# Fitting a helical minibinder to ribose-5-phosphate isomerase

A phenylalanine on a surface loop is the landmark of this site on ribose-5-phosphate isomerase, the target. An aspartate, a proline and a glycine follow it, with a helix and an arginine from another loop nearby. The binder is a 93-residue helical miniprotein that faces this surface with its first two helices.

Target sequence: MNIYLAGDHAGFALKEAIRQYLAGRGFPVQDFGPVSFDPGDDYPDFVIPLARKVAAEKDRKGIAVAGTGQGEAIVANKVKGIRAAVYYGGSLDIVRLSRQHNDANVLCLGARFITQEEAIDAITLWLETDFEGGRHERRIKKIDQIEQ

Starting binder: SGELMRMYEGSRAAFDRYIAKYGADDPELAASFIEWLALFEHLLAADPRALREVRALRRRFRRARPRARDPEALYAEHFAELRRIVRRVEAAQ

A model of the two together, with the target as the first chain:
Amino acid sequence: MNIYLAGDHAGFALKEAIRQYLAGRGFPVQDFGPVSFDPGDDYPDFVIPLARKVAAEKDRKGIAVAGTGQGEAIVANKVKGIRAAVYYGGSLDIVRLSRQHNDANVLCLGARFITQEEAIDAITLWLETDFEGGRHERRIKKIDQIEQ
Amino acid sequence: SGELMRMYEGSRAAFDRYIAKYGADDPELAASFIEWLALFEHLLAADPRALREVRALRRRFRRARPRARDPEALYAEHFAELRRIVRRVEAAQ
């Protein structure tokens, strides 16, 4: 399973920690950037290419890391075929259900609101959780109809 | 110079360009600077002395920045201290 990373300066340190964690777990990882800390960068410049790559093929997942999770989810969800979910702390149930019920293929992390440990726990659970199908697939097909 | 110093210099240049274009008063720049110092806490985690020093540097910046009469000078002071820490760590390797 190919995993794609992107973020901005606010998520830079956390994204680097996530990259090392995923590599240590044996995942093929492609990082769409940034590759250096630049306080002037803009998260859409990195999240858009990630989202397009995730949407292009089955069984791909993306992790976008910026300040709140909200902006990167807004950007990703404008790309046809993306179902981006947000985690910025709190119950891991929201992360698990994003897989089980929503077939989320991008996880957006709010780096200013979570620790490295919380992010890694969320990613681990998210990657290990399967989509349940059934009535949830019917609902996702209605979302797909909006996207043309 | 080593990898840590290259990372410091590249990011320092980006901060300098930001300040030259937009000024040092922007609260978002202060947030970004705090995040940049946290990056060095991660990169220096294996060196307990350096880690303590960067943590202290970040706390001092967070306290001082809202009251700074000359924010650009405050950034310069904190950049210089971080550079000294990085140089010392690389010289010991």
């Amino acid at each position: 399973m190919n995993i794609y990373l992107a973020g901005d300066h606010a998520g830079f340190a956390l994204k680097e920690a996530i990259r090392q964690y995923l590599a240590g777990r044996g995942f093929p990882v492609q990082d769409f950037g940034p590759v250096s800390f630049d306080p002037g960068d803009d998260y859409p410049d990195f999240v858009i290419p990630l989202a397009r790559k995730v949407a292009a093929e089955k069984d791909r997942k993306g992790i976008a890391v910026a300040g709140t999770g909200q902006g990167e989810a807004i950007v990703a969800n404008k790309v046809k075929g993306i179902r981006a979910a947000v985690y910025y702390g709190g119950s891991l149930d929201i992360v698990r259900l994003s897989r089980q019920h929503n077939d989320a293929n991008v996880l957006c992390l709010g780096a200013r609101f979570i620790t490295q440990e919380e992010a890694i726990d969320a990613i681990t659970l998210w990657l290990e959780t399967d989509f349940e199908g059934g009535r949830h697939e019917r609902r996702i097909k209605k979302i797909d109809q909006i996207e043309q | 110079s080593g990898e840590l110093m290259r990372m410091y210099e590249g990011s320092r240049a980006a901060f300098d360009r930001y300040i030259a274009k937009y000024g040092a008063d922007d609260p978002e720049l202060a947030a970004s600077f705090i995040e940049w110092l946290a990056l060095f806490e991660h990169l220096l985690a294996a060196d307990p002395r350096a880690l303590r020093e960067v943590r202290a540097l970040r706390r001092r910046f967070r306290r001082a920045r809202p009251r700074a009469r000359d924010p650009e000078a405050l950034y310069a002071e904190h950049f210089a201290e971080l550079r000294r820490i990085v140089r010392r760590v690389e010289a010991a390797q």

All structures and outcomes here are computed rather than measured, and each change in binding reflects how a structure prediction model rates that variant's interface. Every step makes one mutation in the running best and is compared with it.

## Around the target's Phe37 and Pro39

The first step changes binder Tyr18 to Arg. This helix 1 tyrosine lies against the target's Pro39 and Gly40. The result is a large predicted loss, and the starting design remains the running best. The model cannot place the variant with confidence, so there are no new contacts to interpret. Proline and glycine offer a surface that a flat ring can cover, and a flexible, charged side chain is probably a poor substitute.

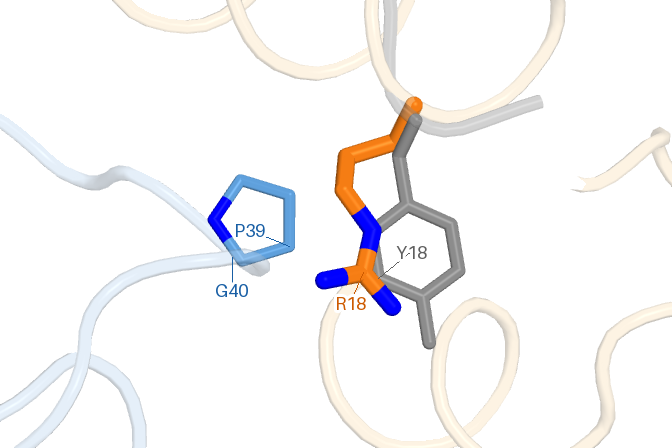
Binder Tyr18 to Arg, with the old side chain in gray, the new one in orange, and the target's Pro39 and Gly40 in blue. Dashes in these pictures mark polar contacts in a single prediction; only those that persist from model to model count as bonds in the text.

One turn back along the helix, binder Phe15 touches both Phe37 and Pro39 of the target. With Phe15 to Asp, the design is predicted to bind far more weakly, so Phe stays. No dependable binding geometry emerges. A likely explanation is that a short carboxylate loses the ring's nonpolar contact and is costly to strip of water.

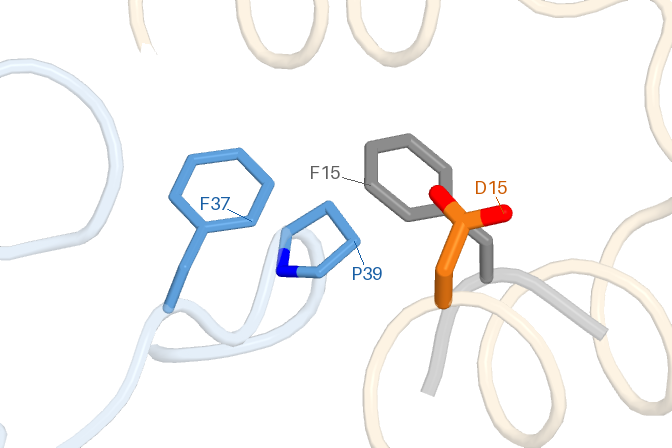
Binder Phe15 to Asp, beside target Phe37 and Pro39.

Binder Phe15 to Tyr keeps the ring that meets those two target residues and adds a hydroxyl. This is computed to be strongly unfavorable and is dropped. The complex is too uncertain to show why, but the ring's tip may sit where a hydroxyl has neither room nor a hydrogen-bond partner.

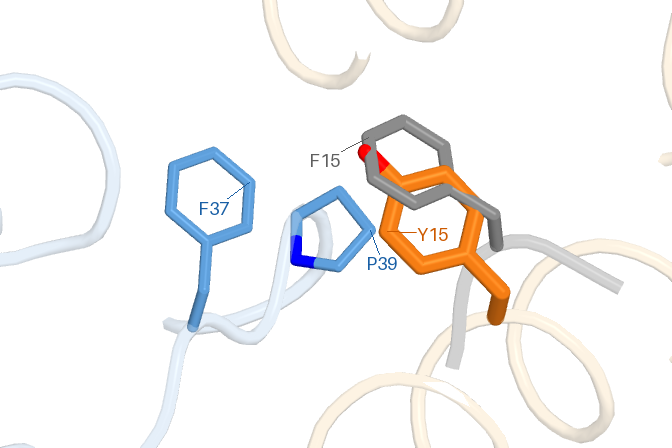
Binder Phe15 to Tyr, with target Phe37 and Pro39.

On helix 2, the next mutation is binder Ser32 to Val. The serine hydrogen-bonds to the target's His9 and nestles against its Phe37 and Pro39. The modelled interaction gets weaker, and Ser is retained. Although the variant has no reliable placement, valine's side chain cannot make that hydrogen bond, and its branching may crowd the loop.

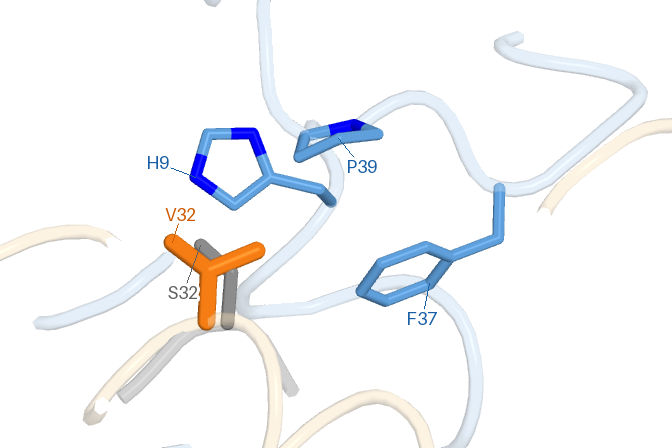
Binder Ser32 to Val, among target His9, Phe37 and Pro39.

Binder Trp36 to Leu shrinks a helix 2 side chain that rests on target Phe37. It brings a predicted gain and becomes the running best. Leucine still meets Phe37, while the contacts around it rearrange. Binder Met7 reaches target Phe12, binder His42 reaches target Ala17, and binder Arg17 forms a salt bridge with target Asp38. In exchange, binder Ser11 loses its hydrogen bond to the target's Phe37 backbone, and binder Glu28 its salt bridge to target Arg112. The smaller side chain may let both helices settle against more of the site.

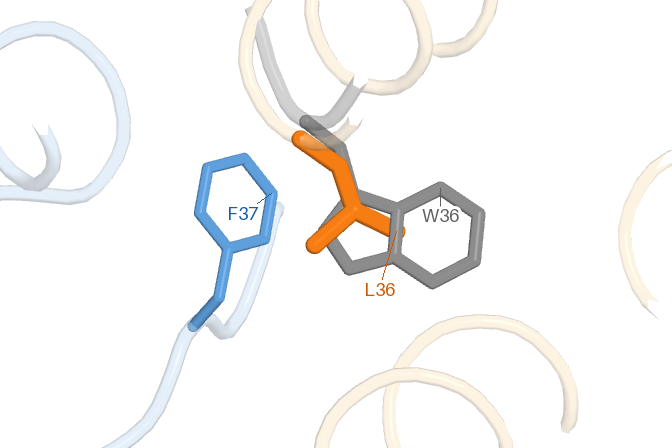
Binder Trp36 to Leu, next to target Phe37.

With Leu36 in place, binder Ser11 on helix 1 only grazes target Phe37. Ser11 to Ile is computed to be unfavorable and is left behind. Isoleucine makes no better contact, and the binder shifts. Its Glu28 engages target Arg112, but its Met7 leaves target Phe12 and its Phe15 leaves target Pro39. The extra bulk seems to displace the helix.

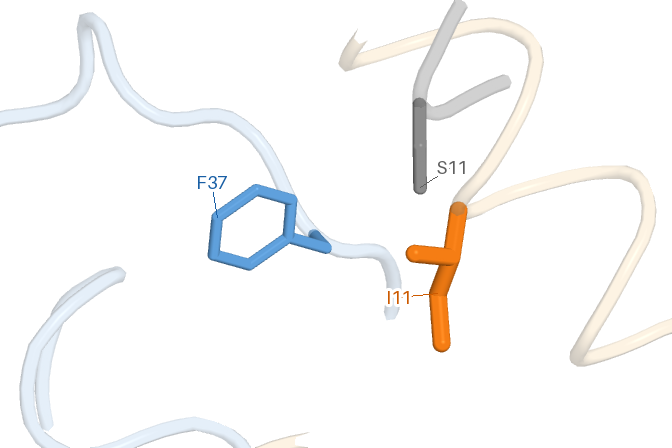
Binder Ser11 to Ile, near target Phe37.

Binder Leu29 to Tyr puts an aromatic ring on helix 2 where leucine sits against target Pro39. The modelled interaction gets much weaker, so Leu stays. Tyrosine finds no lasting contact with the target, and a restored salt bridge from binder Glu28 to target Arg112 does not compensate. The long, rigid ring probably cannot occupy leucine's space.

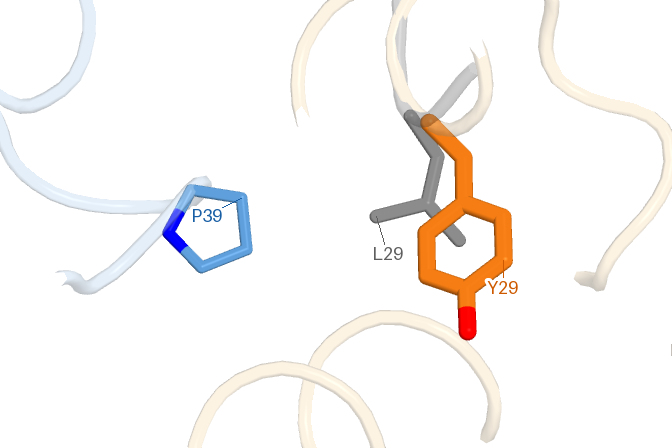
Binder Leu29 to Tyr, with target Pro39.

## From the target's Arg112 across to the loop

Binder Glu35, on helix 2, touches the target's Ala10 and Phe37 and forms a salt bridge with its Arg112. Glu35 to Gln removes the charge with little change in shape. A large predicted loss follows, and the mutation is discarded. Glutamine holds on to Phe37 alone, and other contacts lapse, including that of binder Leu39 with the same ring. This suggests that the charge pair helps position helix 2.

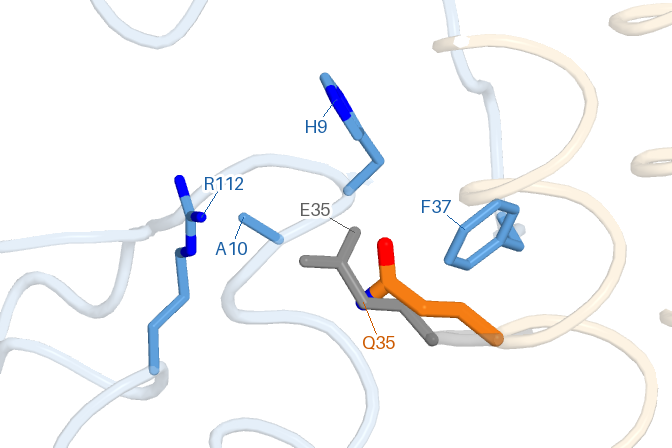
Binder Glu35 to Gln, with target His9, Ala10, Phe37 and Arg112.

Binder Phe15 to Leu swaps the ring against target Phe37 and Pro39 for a smaller hydrophobic group. The variant is predicted to bind much more weakly, leaving the running best unchanged. Leucine only brushes Pro39, and binder Ser32 loses touch with both loop residues. Taken with Asp and Tyr, this suggests that the position needs phenylalanine's reach and shape as well as its nonpolar character.

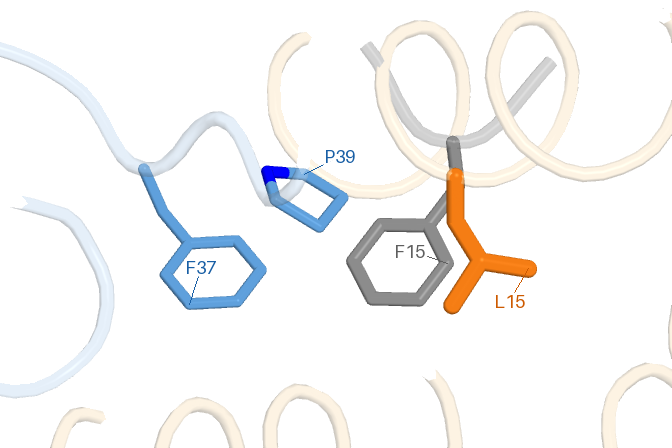
Binder Phe15 to Leu, beside target Phe37 and Pro39.

Binder Glu35 to Tyr replaces the acid that pairs with target Arg112 with a neutral ring. The modelled interaction weakens, and Glu remains. Tyrosine spreads over the target's His9, Ala10, Phe37 and Arg112, but makes no salt bridge. That broader contact may partly offset the missing charge, which would explain why it costs less than glutamine.

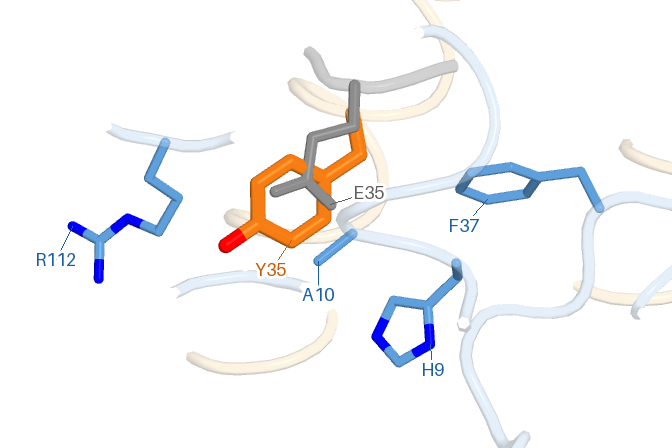
Binder Glu35 to Tyr, among target His9, Ala10, Phe37 and Arg112.

Binder Leu29 to Phe tries a ring without a hydroxyl in place of the leucine on target Pro39. It is computed to be highly unfavorable and is not kept. Like tyrosine, phenylalanine makes no stable target contact, and the salt bridge from binder Arg17 to target Asp38 also goes. Since both rings behave alike, shape is a likelier problem than polarity.

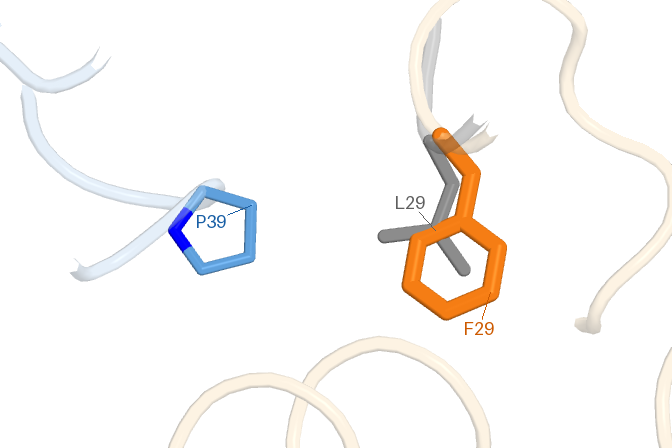
Binder Leu29 to Phe, near target Pro39.

Binder Ala31 to Leu lengthens a helix 2 residue that has no consistent contact with the target. This design is predicted to bind more tightly and takes over as the running best, carrying Leu31 and Leu36. The new leucine lies against target Arg112, with no other contacts changing. Arginine has a hydrocarbon stretch below its charged tip, and leucine may cover this while leaving the salt bridge intact.

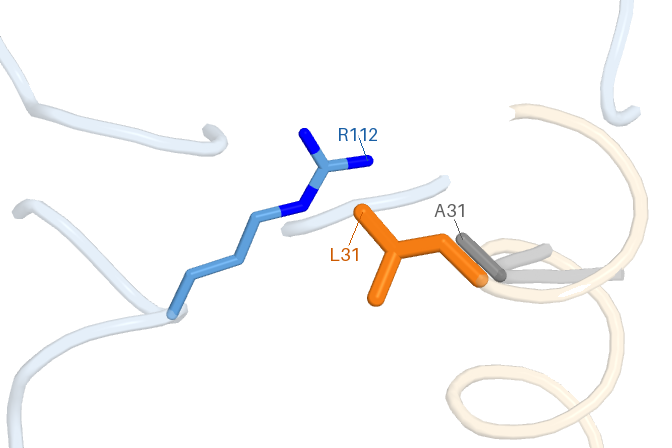
Binder Ala31 to Leu, beside target Arg112.

Binder Tyr18 to Thr keeps a hydroxyl but removes the ring over target Pro39 and Gly40. The outcome is a predicted loss, so Tyr stays. Threonine reaches Pro39 but not Gly40, and the binder's Phe15 and Ser32 both come away from target Phe37. As with arginine, the result points to a role for the broad ring in seating this end of the loop.

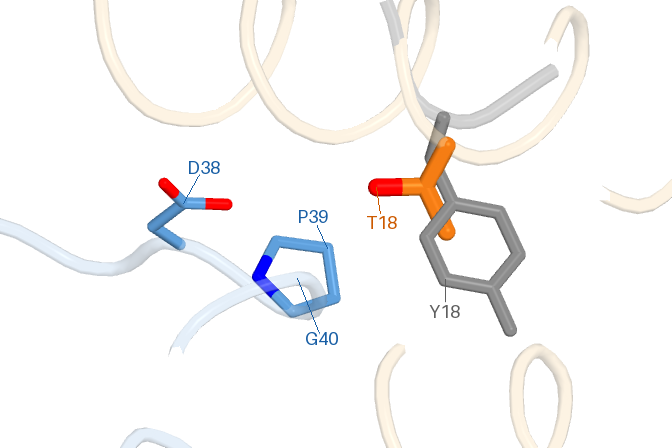
Binder Tyr18 to Thr, with target Asp38, Pro39 and Gly40.

Binder Glu35 to Asp shortens the side chain that meets target Ala10, Phe37 and Arg112 by one carbon. The change is computed to be favorable, and Asp35 joins the running best. Aspartate preserves those contacts, including the salt bridge. Binder Ser32 regains its hydrogen bond to target His9 while slipping off Phe37, and binder Arg17 parts from target Asp38. Of the residues tried here, the acids fare best, and the shorter one may draw helix 2 into a better position.

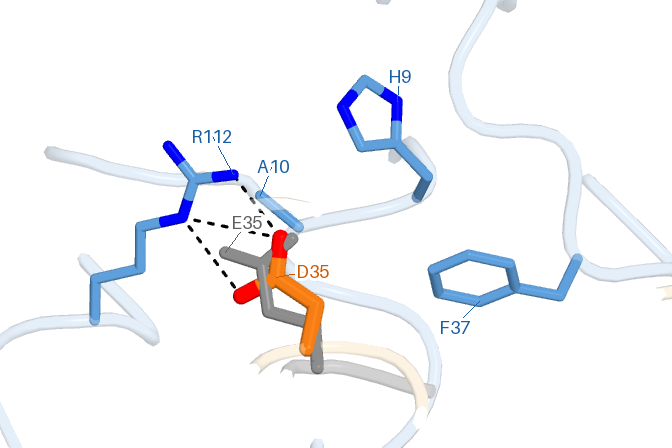
Binder Glu35 to Asp, with target His9, Ala10, Phe37 and Arg112.

## The rim of the interface and beyond

Binder Ser11 to Phe places a large ring where serine just skims target Phe37. The modelled interaction becomes far weaker, and Ser is kept. The ring does meet Phe37, but the binder's Met7, Ala14 and Leu29 lose the target's Phe12, Asp38 and Pro39, respectively. As with isoleucine, bulk here appears to lever other parts of the interface apart.

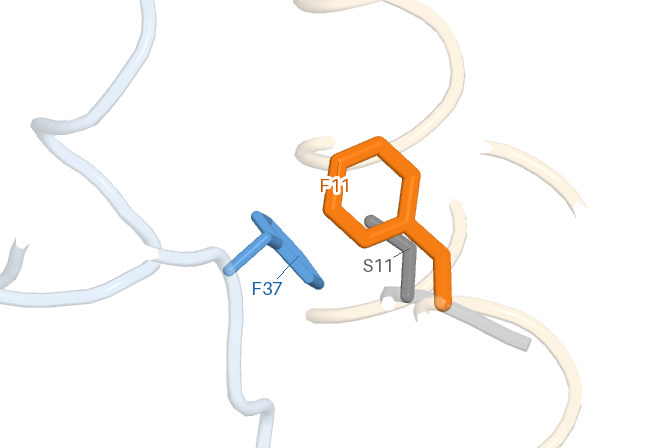
Binder Ser11 to Phe, next to target Phe37.

Binder Ala38 to Arg adds a long, charged side chain on helix 2, where alanine has only glancing contact with target Ala13. Predicted binding is about the same, and the running best stands. Arginine hardly engages Ala13 either and may point into solvent. A hydrogen bond from binder His42 to target Gln20 disappears without evident cost.

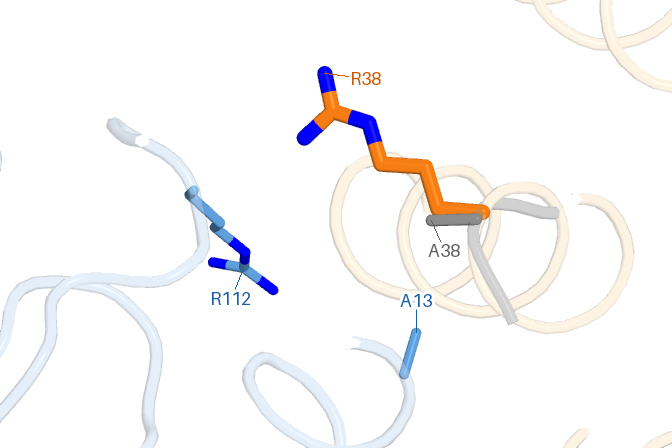
Binder Ala38 to Arg, with target Ala13 and Arg112.

Binder Ala14 to Leu enlarges a helix 1 residue that rests against target Asp38. The mutation is computed to be roughly neutral and is not carried forward. Leucine keeps the contact, and binder Arg17 recovers its salt bridge to Asp38. That bridge has come and gone without tracking the outcomes, so it probably contributes little.

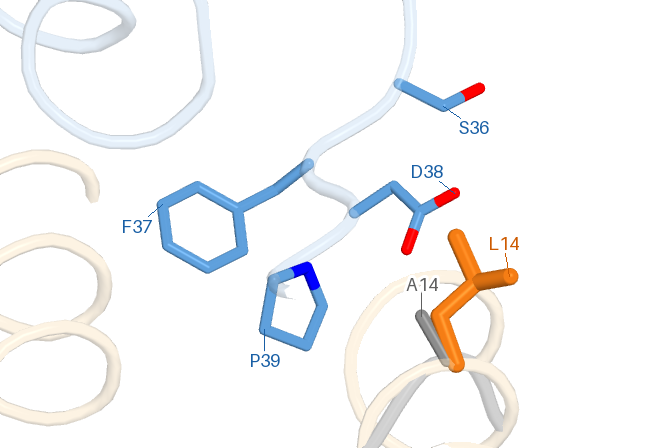
Binder Ala14 to Leu, along target Ser36, Phe37, Asp38 and Pro39.

Binder Glu90 to Asp shortens an acid on helix 4, away from the target. The modelled interaction is essentially unchanged, and Glu stays. Aspartate makes no target contact either, as expected at this distance.

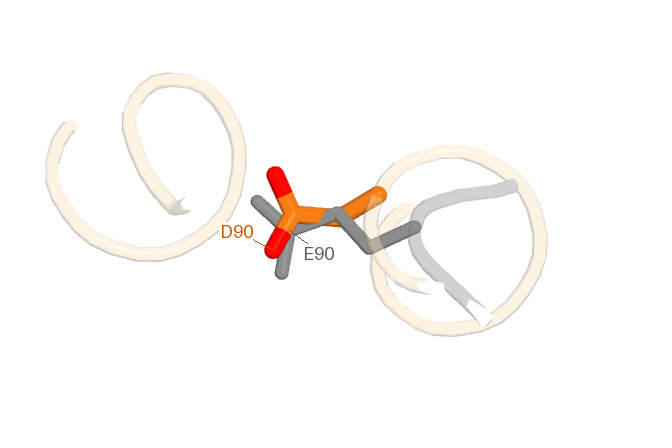
Binder Glu90 to Asp, with no target residue close enough to draw.

## What this surface wants from a binder

The best design overall combines Trp36 to Leu, Ala31 to Leu and Glu35 to Asp, and is predicted to bind far more tightly than the start, with a confidently modelled interface.

Final binder: SGELMRMYEGSRAAFDRYIAKYGADDPELALSFIDLLALFEHLLAADPRALREVRALRRRFRRARPRARDPEALYAEHFAELRRIVRRVEAAQ

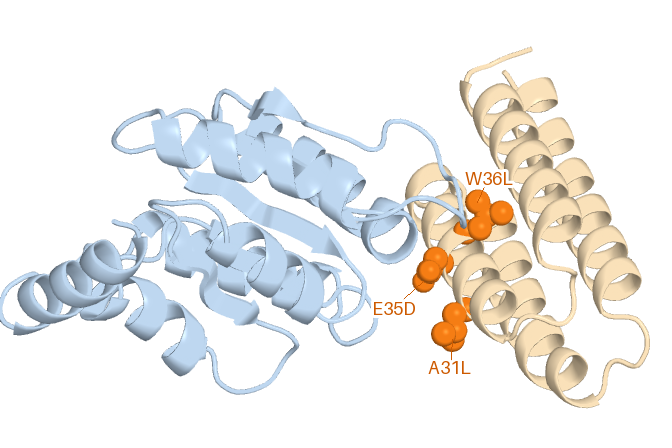
The final complex, with the target in pale blue, the binder in pale orange, and side chains that differ from the start as orange spheres.

The predictions favor a closely fitted cover for the target's loop from Phe37 to Gly40. On the binder, that means Phe at 15, Tyr at 18, and Leu at 29 and 36. Target Arg112 is best served by an acid at binder position 35, preferably Asp, with Leu31 alongside, while a small hydroxyl at binder position 32 suits target His9. The binder's Met7, Leu39 and His42 extend the interface onto the target's helix, though no step tests them directly.

The predictions argue against removing the charge at binder position 35, replacing the rings at 15 or 18, putting aromatics at 29, or adding bulk at 11 or 32. Even swaps that look conservative, such as Phe15 to Tyr and Glu35 to Gln, carry large predicted losses, whereas the mutations tried at 14, 38 and 90 matter little. A larger side chain is best judged by what happens to its neighbors' contacts as well as its own.